A phenylalanine on one strand of the minor capsid protein from Bacillales offers a binder two kinds of contact: an aromatic ring to lean against and a backbone to pair with. Here that protein is the target for a 77-residue minibinder.

Target sequence: MRIGPLPKRWLIHSIEYYEYLGEDDWSNPIYDDPIVIKNVRFDNSTVFSRDTTQTKVLADAVIFVDVTHSDPVLDFKERSKIQFNGRDMILQKVIPCFYPHKNEVRHYELEVI

Starting binder: DENRQRVFLEIQIGDYEFVFRFYRDDDDEVVIDVRVYDDDTDRYYSSTFEFDPDDPDFDDAEELAEKAQSIAEKYFQ

In silico complex, binder last:
Amino acid sequence: MRIGPLPKRWLIHSIEYYEYLGEDDWSNPIYDDPIVIKNVRFDNSTVFSRDTTQTKVLADAVIFVDVTHSDPVLDFKERSKIQFNGRDMILQKVIPCFYPHKNEVRHYELEVI
Amino acid sequence: DENRQRVFLEIQIGDYEFVFRFYRDDDDEVVIDVRVYDDDTDRYYSSTFEFDPDDPDFDDAEELAEKAQSIAEKYFQ
Repeated sequence: MRIGPLPKRWLIHSIEYYEYLGEDDWSNPIYDDPIVIKNVRFDNSTVFSRDTTQTKVLADAVIFVDVTHSDPVLDFKERSKIQFNGRDMILQKVIPCFYPHKNEVRHYELEVI
Repeated sequence: DENRQRVFLEIQIGDYEFVFRFYRDDDDEVVIDVRVYDDDTDRYYSSTFEFDPDDPDFDDAEELAEKAQSIAEKYFQ
């Protein structure tokens, strides 16, 4: 098994990333100007907990950002806003996924709601 | 879009948590994306597998689970 970056042919989407900068005096979020990130994969999947007494929606979608092929790759922050096809979403979790054989991040999975 | 049908499975083997994502790419080939959480290092690792045209039945959860288990058992070999 050869382990390269995510296939570029799969990374067909672009998103707008608005970095969370904090809150104003009225607890409204403040965002930076948008950055367009190219060559990503937006995967519209709902992630649920399996707790039968409580079902929680953990994420509505996952965005794959590949360190080799996506442009730019940022230090992603939770609570940031992401826009795709007119849909605004909030970044819930940033998951860096490493290559199994070297100490380098292969891609990020951004869980959004 | 039927070309983007997806199935997610989670499998725990020892201290490793595997998340499998089965889907078809634009050429109707089955792609298996695997994410592995290692509790000892507190890290996620990932790999992508591409399969021949003999596709698993995405409506047959037992067949998909058997495929995922087979991959997980061989992941560290």

All the structures and changes in binding described here are computed, by a model that judges predicted interfaces, and none is measured.

The phenylalanine is the target's Phe98, and the binder's fourth strand pairs with it through the backbones of Tyr44 and Ser46. Salt bridges surround this pairing: the binder's Arg21 and Arg35 reach target Glu109, its Arg6 reaches target Asp43, and its Glu50 reaches target Arg9. Each variant is built on the best design so far, called the reference, and compared with it.

The first variant combines R4M and S47I, and predicted affinity stays about the same. Binder Met4 rests against target Arg41, where the old arginine brought two positive charges together. Binder Ile47 settles against the target's Ile3 and Pro100, whereas serine only grazed the surface. Both changes look chemically sensible, yet together they bring no clear benefit, and the starting design remains the reference.

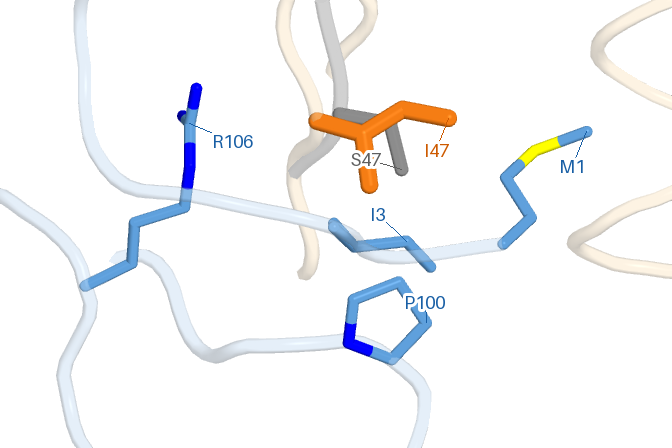
S47I beside target Met1, Ile3, Pro100 and Arg106, with the old side chain in gray, the new one in orange and target residues in blue. The close-ups each come from a single predicted structure, whose polar contacts are dashed; the discussion ignores those that don't recur across predictions.

With R4Q, Y45W and E50K, predicted affinity decreases sharply. The model cannot place this binder reliably, so there are no new contacts to read. In the reference, binder Tyr45 lies on target Phe98 and Pro100, and binder Glu50 pairs with target Arg9. A lysine facing that arginine is a plausible culprit, though the bulkier tryptophan or the glutamine could contribute.

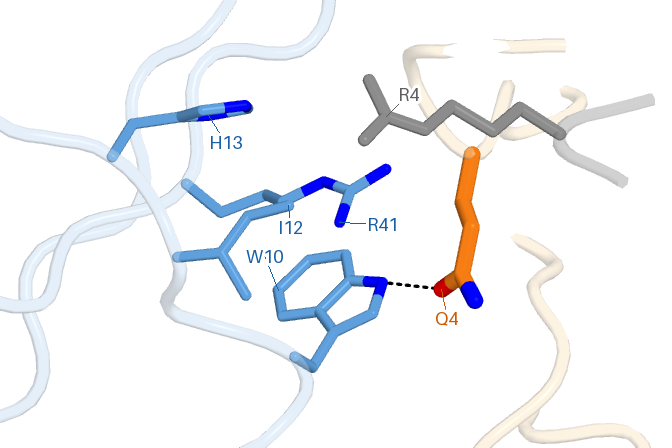
R4Q near target Trp10, Ile12, His13 and Arg41.

Pairing D33L with D40K is expected to enhance affinity. Binder Asp33, on the third strand, sat close to the equally negative Glu109 of the target. Leucine removes that charge and makes a hydrophobic contact with target Phe64. The loop residue at binder position 40 has no lasting contact before or after, so D33L is the likelier cause. Both swaps enter the reference.

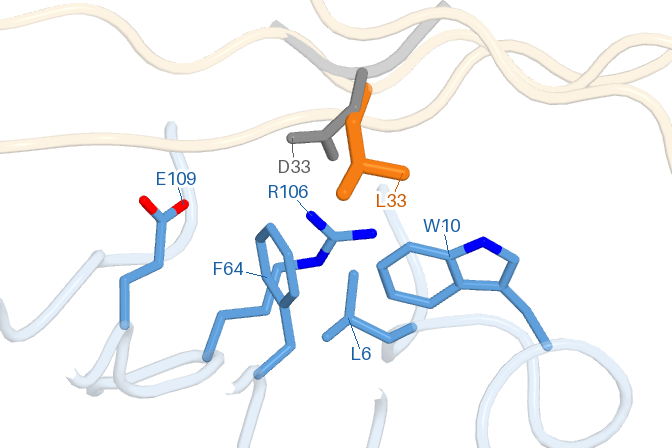
D33L among target Leu6, Trp10, Phe64, Arg106 and Glu109.

Next come N3I and S47V, and predicted affinity increases. The binder's new Ile3 lies against target Arg41, which asparagine only brushed. Where Ser47 touched the target's own Ile3, Val47 also reaches its Met1 and Pro100. Elsewhere, binder Thr48 and Glu50 gain a backbone hydrogen bond and a salt bridge, respectively, with target Arg2, and binder Tyr75 meets target Met1. Valine suits both a strand and a nonpolar patch, but the similar isoleucine brought no gain alongside R4M, so the credit is uncertain. This variant becomes the reference.

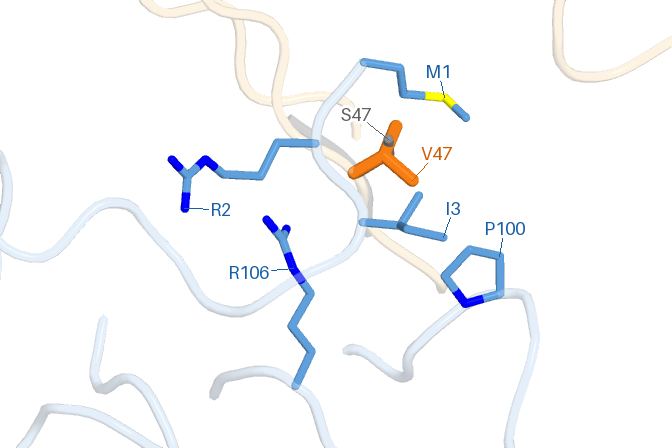
S47V with target Met1, Arg2, Ile3, Pro100 and Arg106.

The combination of D1S, V31L, V36A and K74E increases predicted affinity. Binder Val31 scarcely reached target Arg9, while the longer Leu31 nestles against target Pro7 and Trp10. Binder position 1 keeps only a glancing contact, and positions 36 and 74 have no steady partner on the target. The leucine's packing is the most visible explanation, and all four swaps are kept.

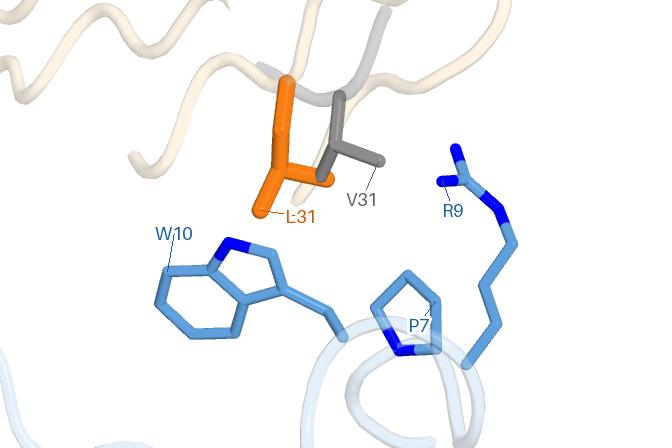
V31L next to target Pro7, Arg9 and Trp10.

A variant carrying D25N, R35F and T48N is expected to reduce affinity greatly. The binder loses the salt bridges from its Asp25 to target Arg9 and from its Arg35 to target Glu109, and it shifts position. Binder Phe35 does contact target Phe64, Cys97, His107 and Glu109, but a ring cannot balance the glutamate's charge. Binder Asn48 keeps threonine's hydrogen bond to target Arg106 while losing touch with target Pro7. The lost charge pairs probably outweigh the new packing.

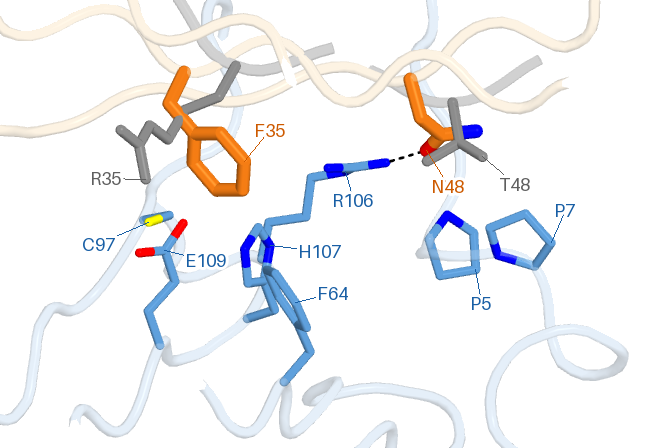
R35F and T48N with target residues including Pro7, Phe64, Cys97, Arg106 and Glu109.

With D52E, P56V and Q77N, predicted affinity increases. All three sit in binder loops, and none holds a steady contact with the target before or after. The contacts do not explain the gain, but the swaps are carried forward.

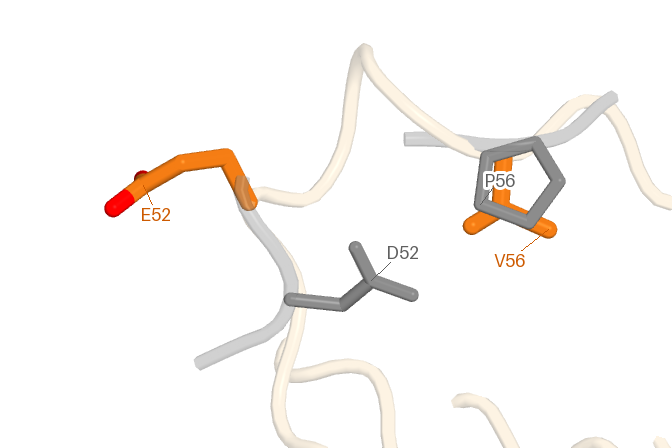
D52E and P56V, with the old binder overlaid on the new pose and no target residue close enough to draw.

Introducing E2N and L64S decreases predicted affinity. Neither binder position engages the target steadily, although binder Leu33 loses a contact with target His107. Serine is smaller than leucine and less at home in a helix, so L64S may loosen the binder's own fold, but that is only a guess.

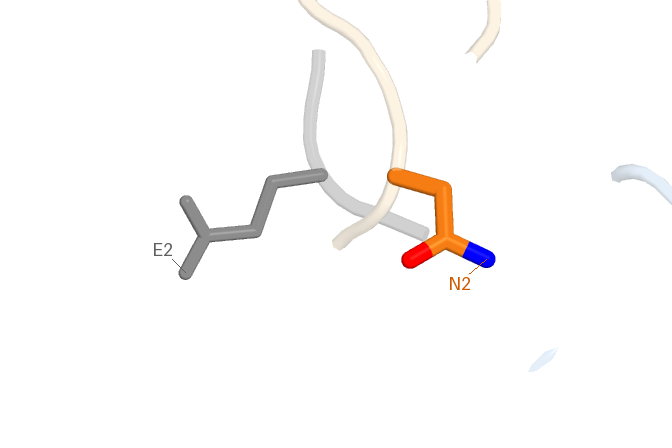
E2N on the binder, with no target residue within drawing range.

L33F together with R43W is expected to reduce affinity. In the current reference, binder Leu33 touches target Leu6, Trp10, Phe64 and His107, and phenylalanine keeps all but the histidine. Binder Trp43 still lies on target Phe98, but merely rests against target Asn103, where arginine made a hydrogen bond. The large rings find no new partners, which may be why they fail to repay these losses.

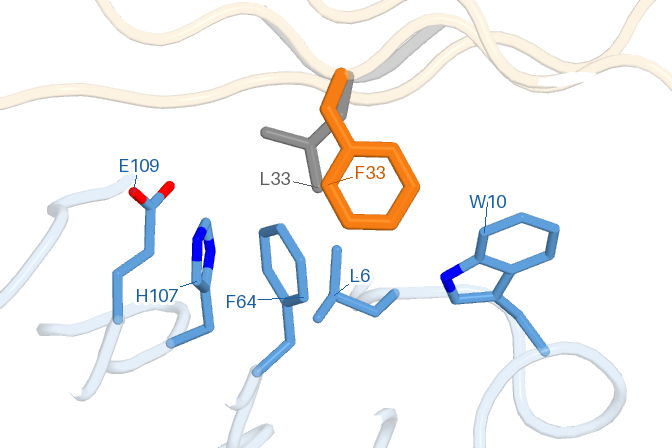
L33F among target Leu6, Trp10, Phe64, His107 and Glu109.

When L31F is paired with E50R, predicted affinity decreases. Binder Phe31 stays on target Trp10 but gives up target Pro7. Binder Arg50 loses both glutamate's salt bridge to target Arg9 and its contact with that proline, as might be expected of a positive charge facing another. Binder Leu33 also leaves target Trp10, and a gained contact between binder Phe49 and target Met1 apparently cannot compensate.

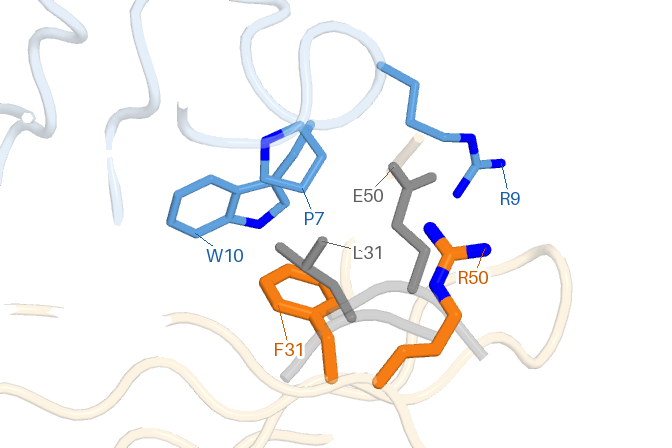
L31F and E50R beside target Pro7, Arg9 and Trp10.

The swaps R24L and F49V are expected to enhance affinity. These binder positions, on the second and fourth strands, have no stable target contact in either design. Some packing by binder Leu33 and Glu50 even disappears, so the interface offers no clear reason for the result. Both swaps join the reference.

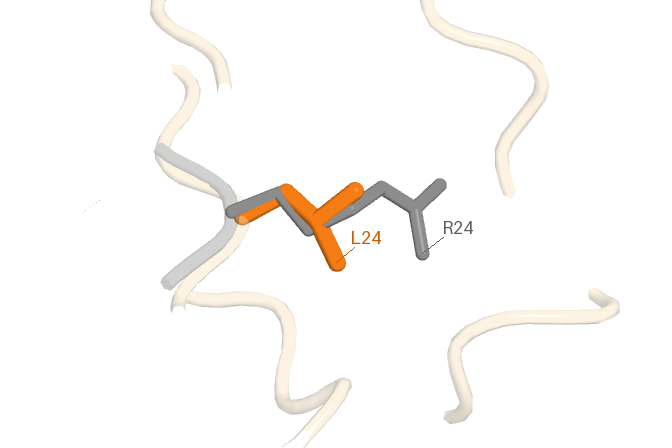
R24L on the binder, with no target residue near enough to show.

Combining R35A, Y44K and Y45F brings a large decrease in predicted affinity. Binder Ala35 is too short to keep arginine's contact with target Cys97 or its salt bridge to target Glu109. Binder Lys44 and Phe45 preserve the tyrosines' contacts, and the lysine even forms its own bridge to that glutamate, while binder Ser46 loses its hydrogen bond to target His107. This suggests that a positive charge supplied from elsewhere does not replace Arg35, though the tyrosine swaps may carry costs too.

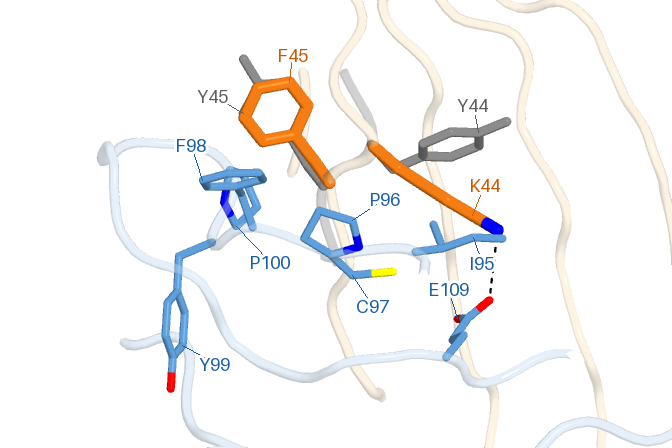
Y44K and Y45F along target Ile95 through Pro100, with target Glu109.

Y44E with T48E is expected to reduce affinity substantially. Binder Glu44 retains the packing against target Ile95 and Cys97 and the backbone bond to target Phe98. Binder Glu48 stays on target Pro7 and turns threonine's hydrogen bond with target Arg106 into a salt bridge. The contacts alone do not account for the drop. One possibility is the cost of stripping water from charged groups beside nonpolar residues.

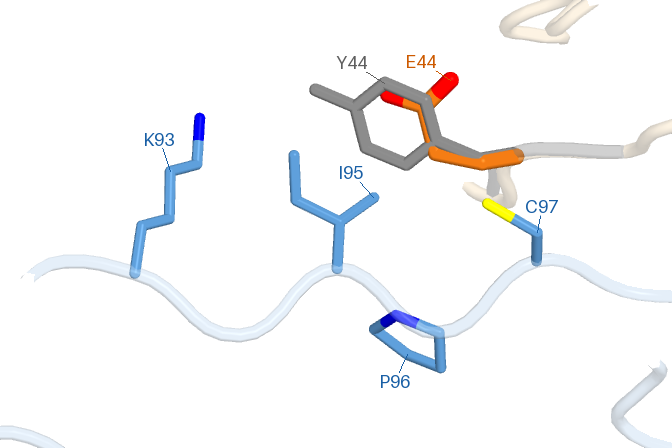
Y44E near target Lys93, Ile95, Pro96 and Cys97.

For a variant with I3V, R21E, E29K and Y75N, predicted affinity decreases steeply. Binder Arg21 touched target Phe64 and paired with target Glu109, whereas Glu21 ends up near the target's negative Asp43. Binder Lys29 likewise puts a like charge beside target Arg9, where Glu29 made a salt bridge. Binder Val3 lets go of target Arg41, and binder Asn75 loses target Ile3 despite gaining a backbone hydrogen bond with target His101. The charge reversals are the leading suspects.

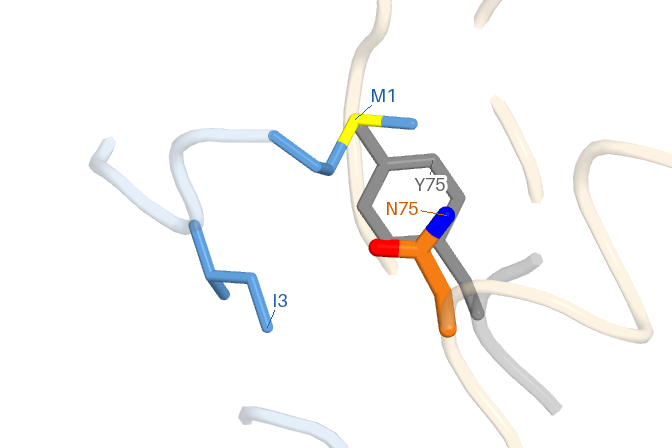
Y75N beside target Met1 and Ile3.

Two swaps to tyrosine, S46Y and E74Y, are expected to reduce affinity strongly. The small hydroxyl side chain of binder Ser46 formed hydrogen bonds with target Arg106 and His107. Tyr46 keeps the backbone pairing but trades those bonds for one to target Glu109 and for packing against target Cys97 and His107. Binder Thr48 also loses target Pro7. Since binder position 74 only skims target Met1 either way, crowding at position 46 is the likelier problem.

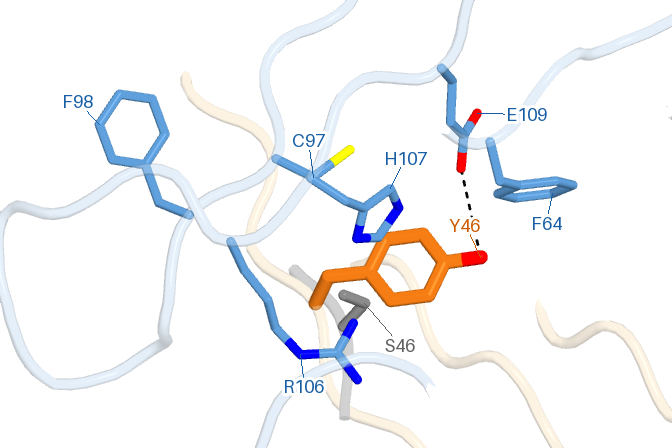
S46Y among target Phe64, Cys97, Phe98, Arg106, His107 and Glu109.

With R6E, E29D and Y45R, predicted affinity decreases. Binder Glu6 places a negative charge by target Asp43, arginine's former partner, and the shorter binder Asp29 touches target Arg9 without a salt bridge. Binder Arg45 keeps tyrosine's contacts, adds packing against target Tyr99, and donates hydrogen bonds to the backbone of target Tyr99 and Lys102. Those gains seem too small to offset the broken charge pairs.

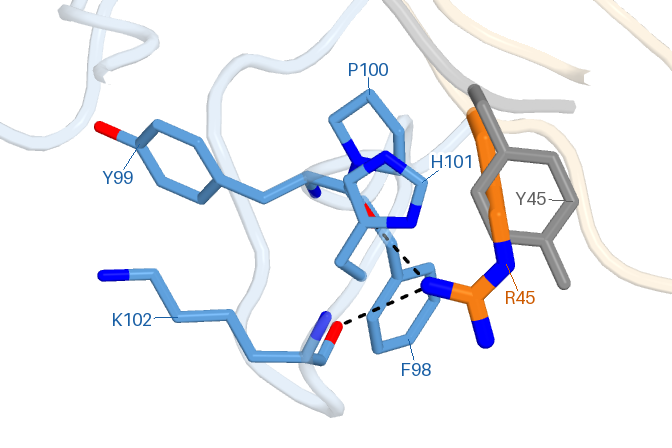
Y45R alongside target Phe98 through Lys102.

Putting R35P with E50D decreases predicted affinity by a wide margin. Binder Asp50 maintains the salt bridge to target Arg9, but binder Pro35 loses target Cys97 and hardly reaches target Glu109. Proline also lacks the backbone NH used in strand pairing, so R35P probably does most of the harm.

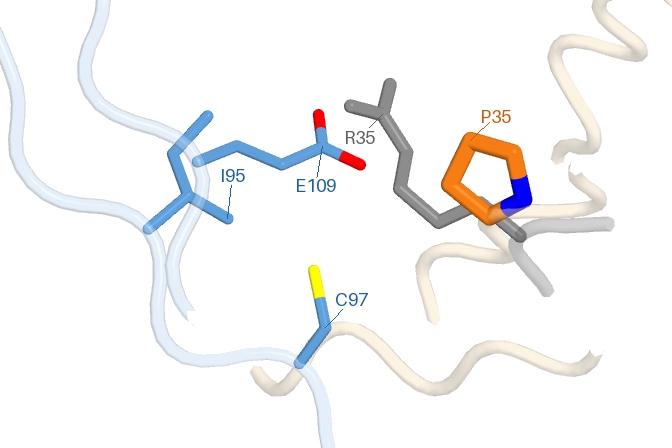
R35P near target Ile95, Cys97 and Glu109.

The best design overall is the reference that emerges with R24L and F49V. It also carries D1S, N3I, V31L, D33L, V36A, D40K, S47V, D52E, P56V, K74E and Q77N. Its predicted affinity is far higher than that of the starting binder, and its interface is modelled with confidence.

Final binder: SEIRQRVFLEIQIGDYEFVFRFYLDDDDEVLILVRAYDDKTDRYYSVTVEFEPDDVDFDDAEELAEKAQSIAEEYFN

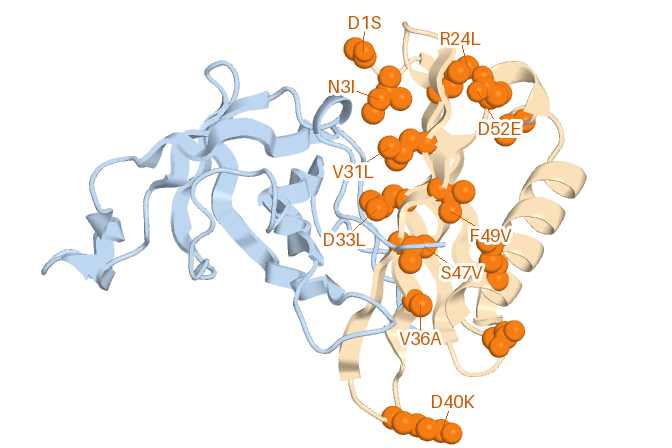
The final complex, with the target in pale blue, the binder in pale orange and the side chains that differ from the start as orange spheres.

For this target, the predictions favor a binder strand that pairs with the backbone of target Phe98. On that strand, binder Tyr44 and Tyr45 cover target Ile95, Cys97, Phe98 and Pro100. The small, polar Ser46 and Thr48 of the binder supply hydrogen bonds around target Arg106 and His107, and its Arg43 reaches target Asn103. Moderate aliphatic side chains suit the nonpolar patches: binder Leu31 on target Pro7 and Trp10, binder Leu33 on target Phe64, and binder Val47 on target Ile3 and Pro100. The binder's Ile3 adds packing against target Arg41.

The predictions also favor matched charges, with binder arginines at 21 and 35 for target Glu109, an arginine at 6 for target Asp43, and glutamates at 29 and 50 for target Arg9. Because the swaps come in groups, each preference is an inference. Taken together, they argue against reversing these charges, replacing binder Arg35, placing acids at binder positions 44 and 48 together, or putting large aromatic rings at binder positions 31, 33, 43 and 46.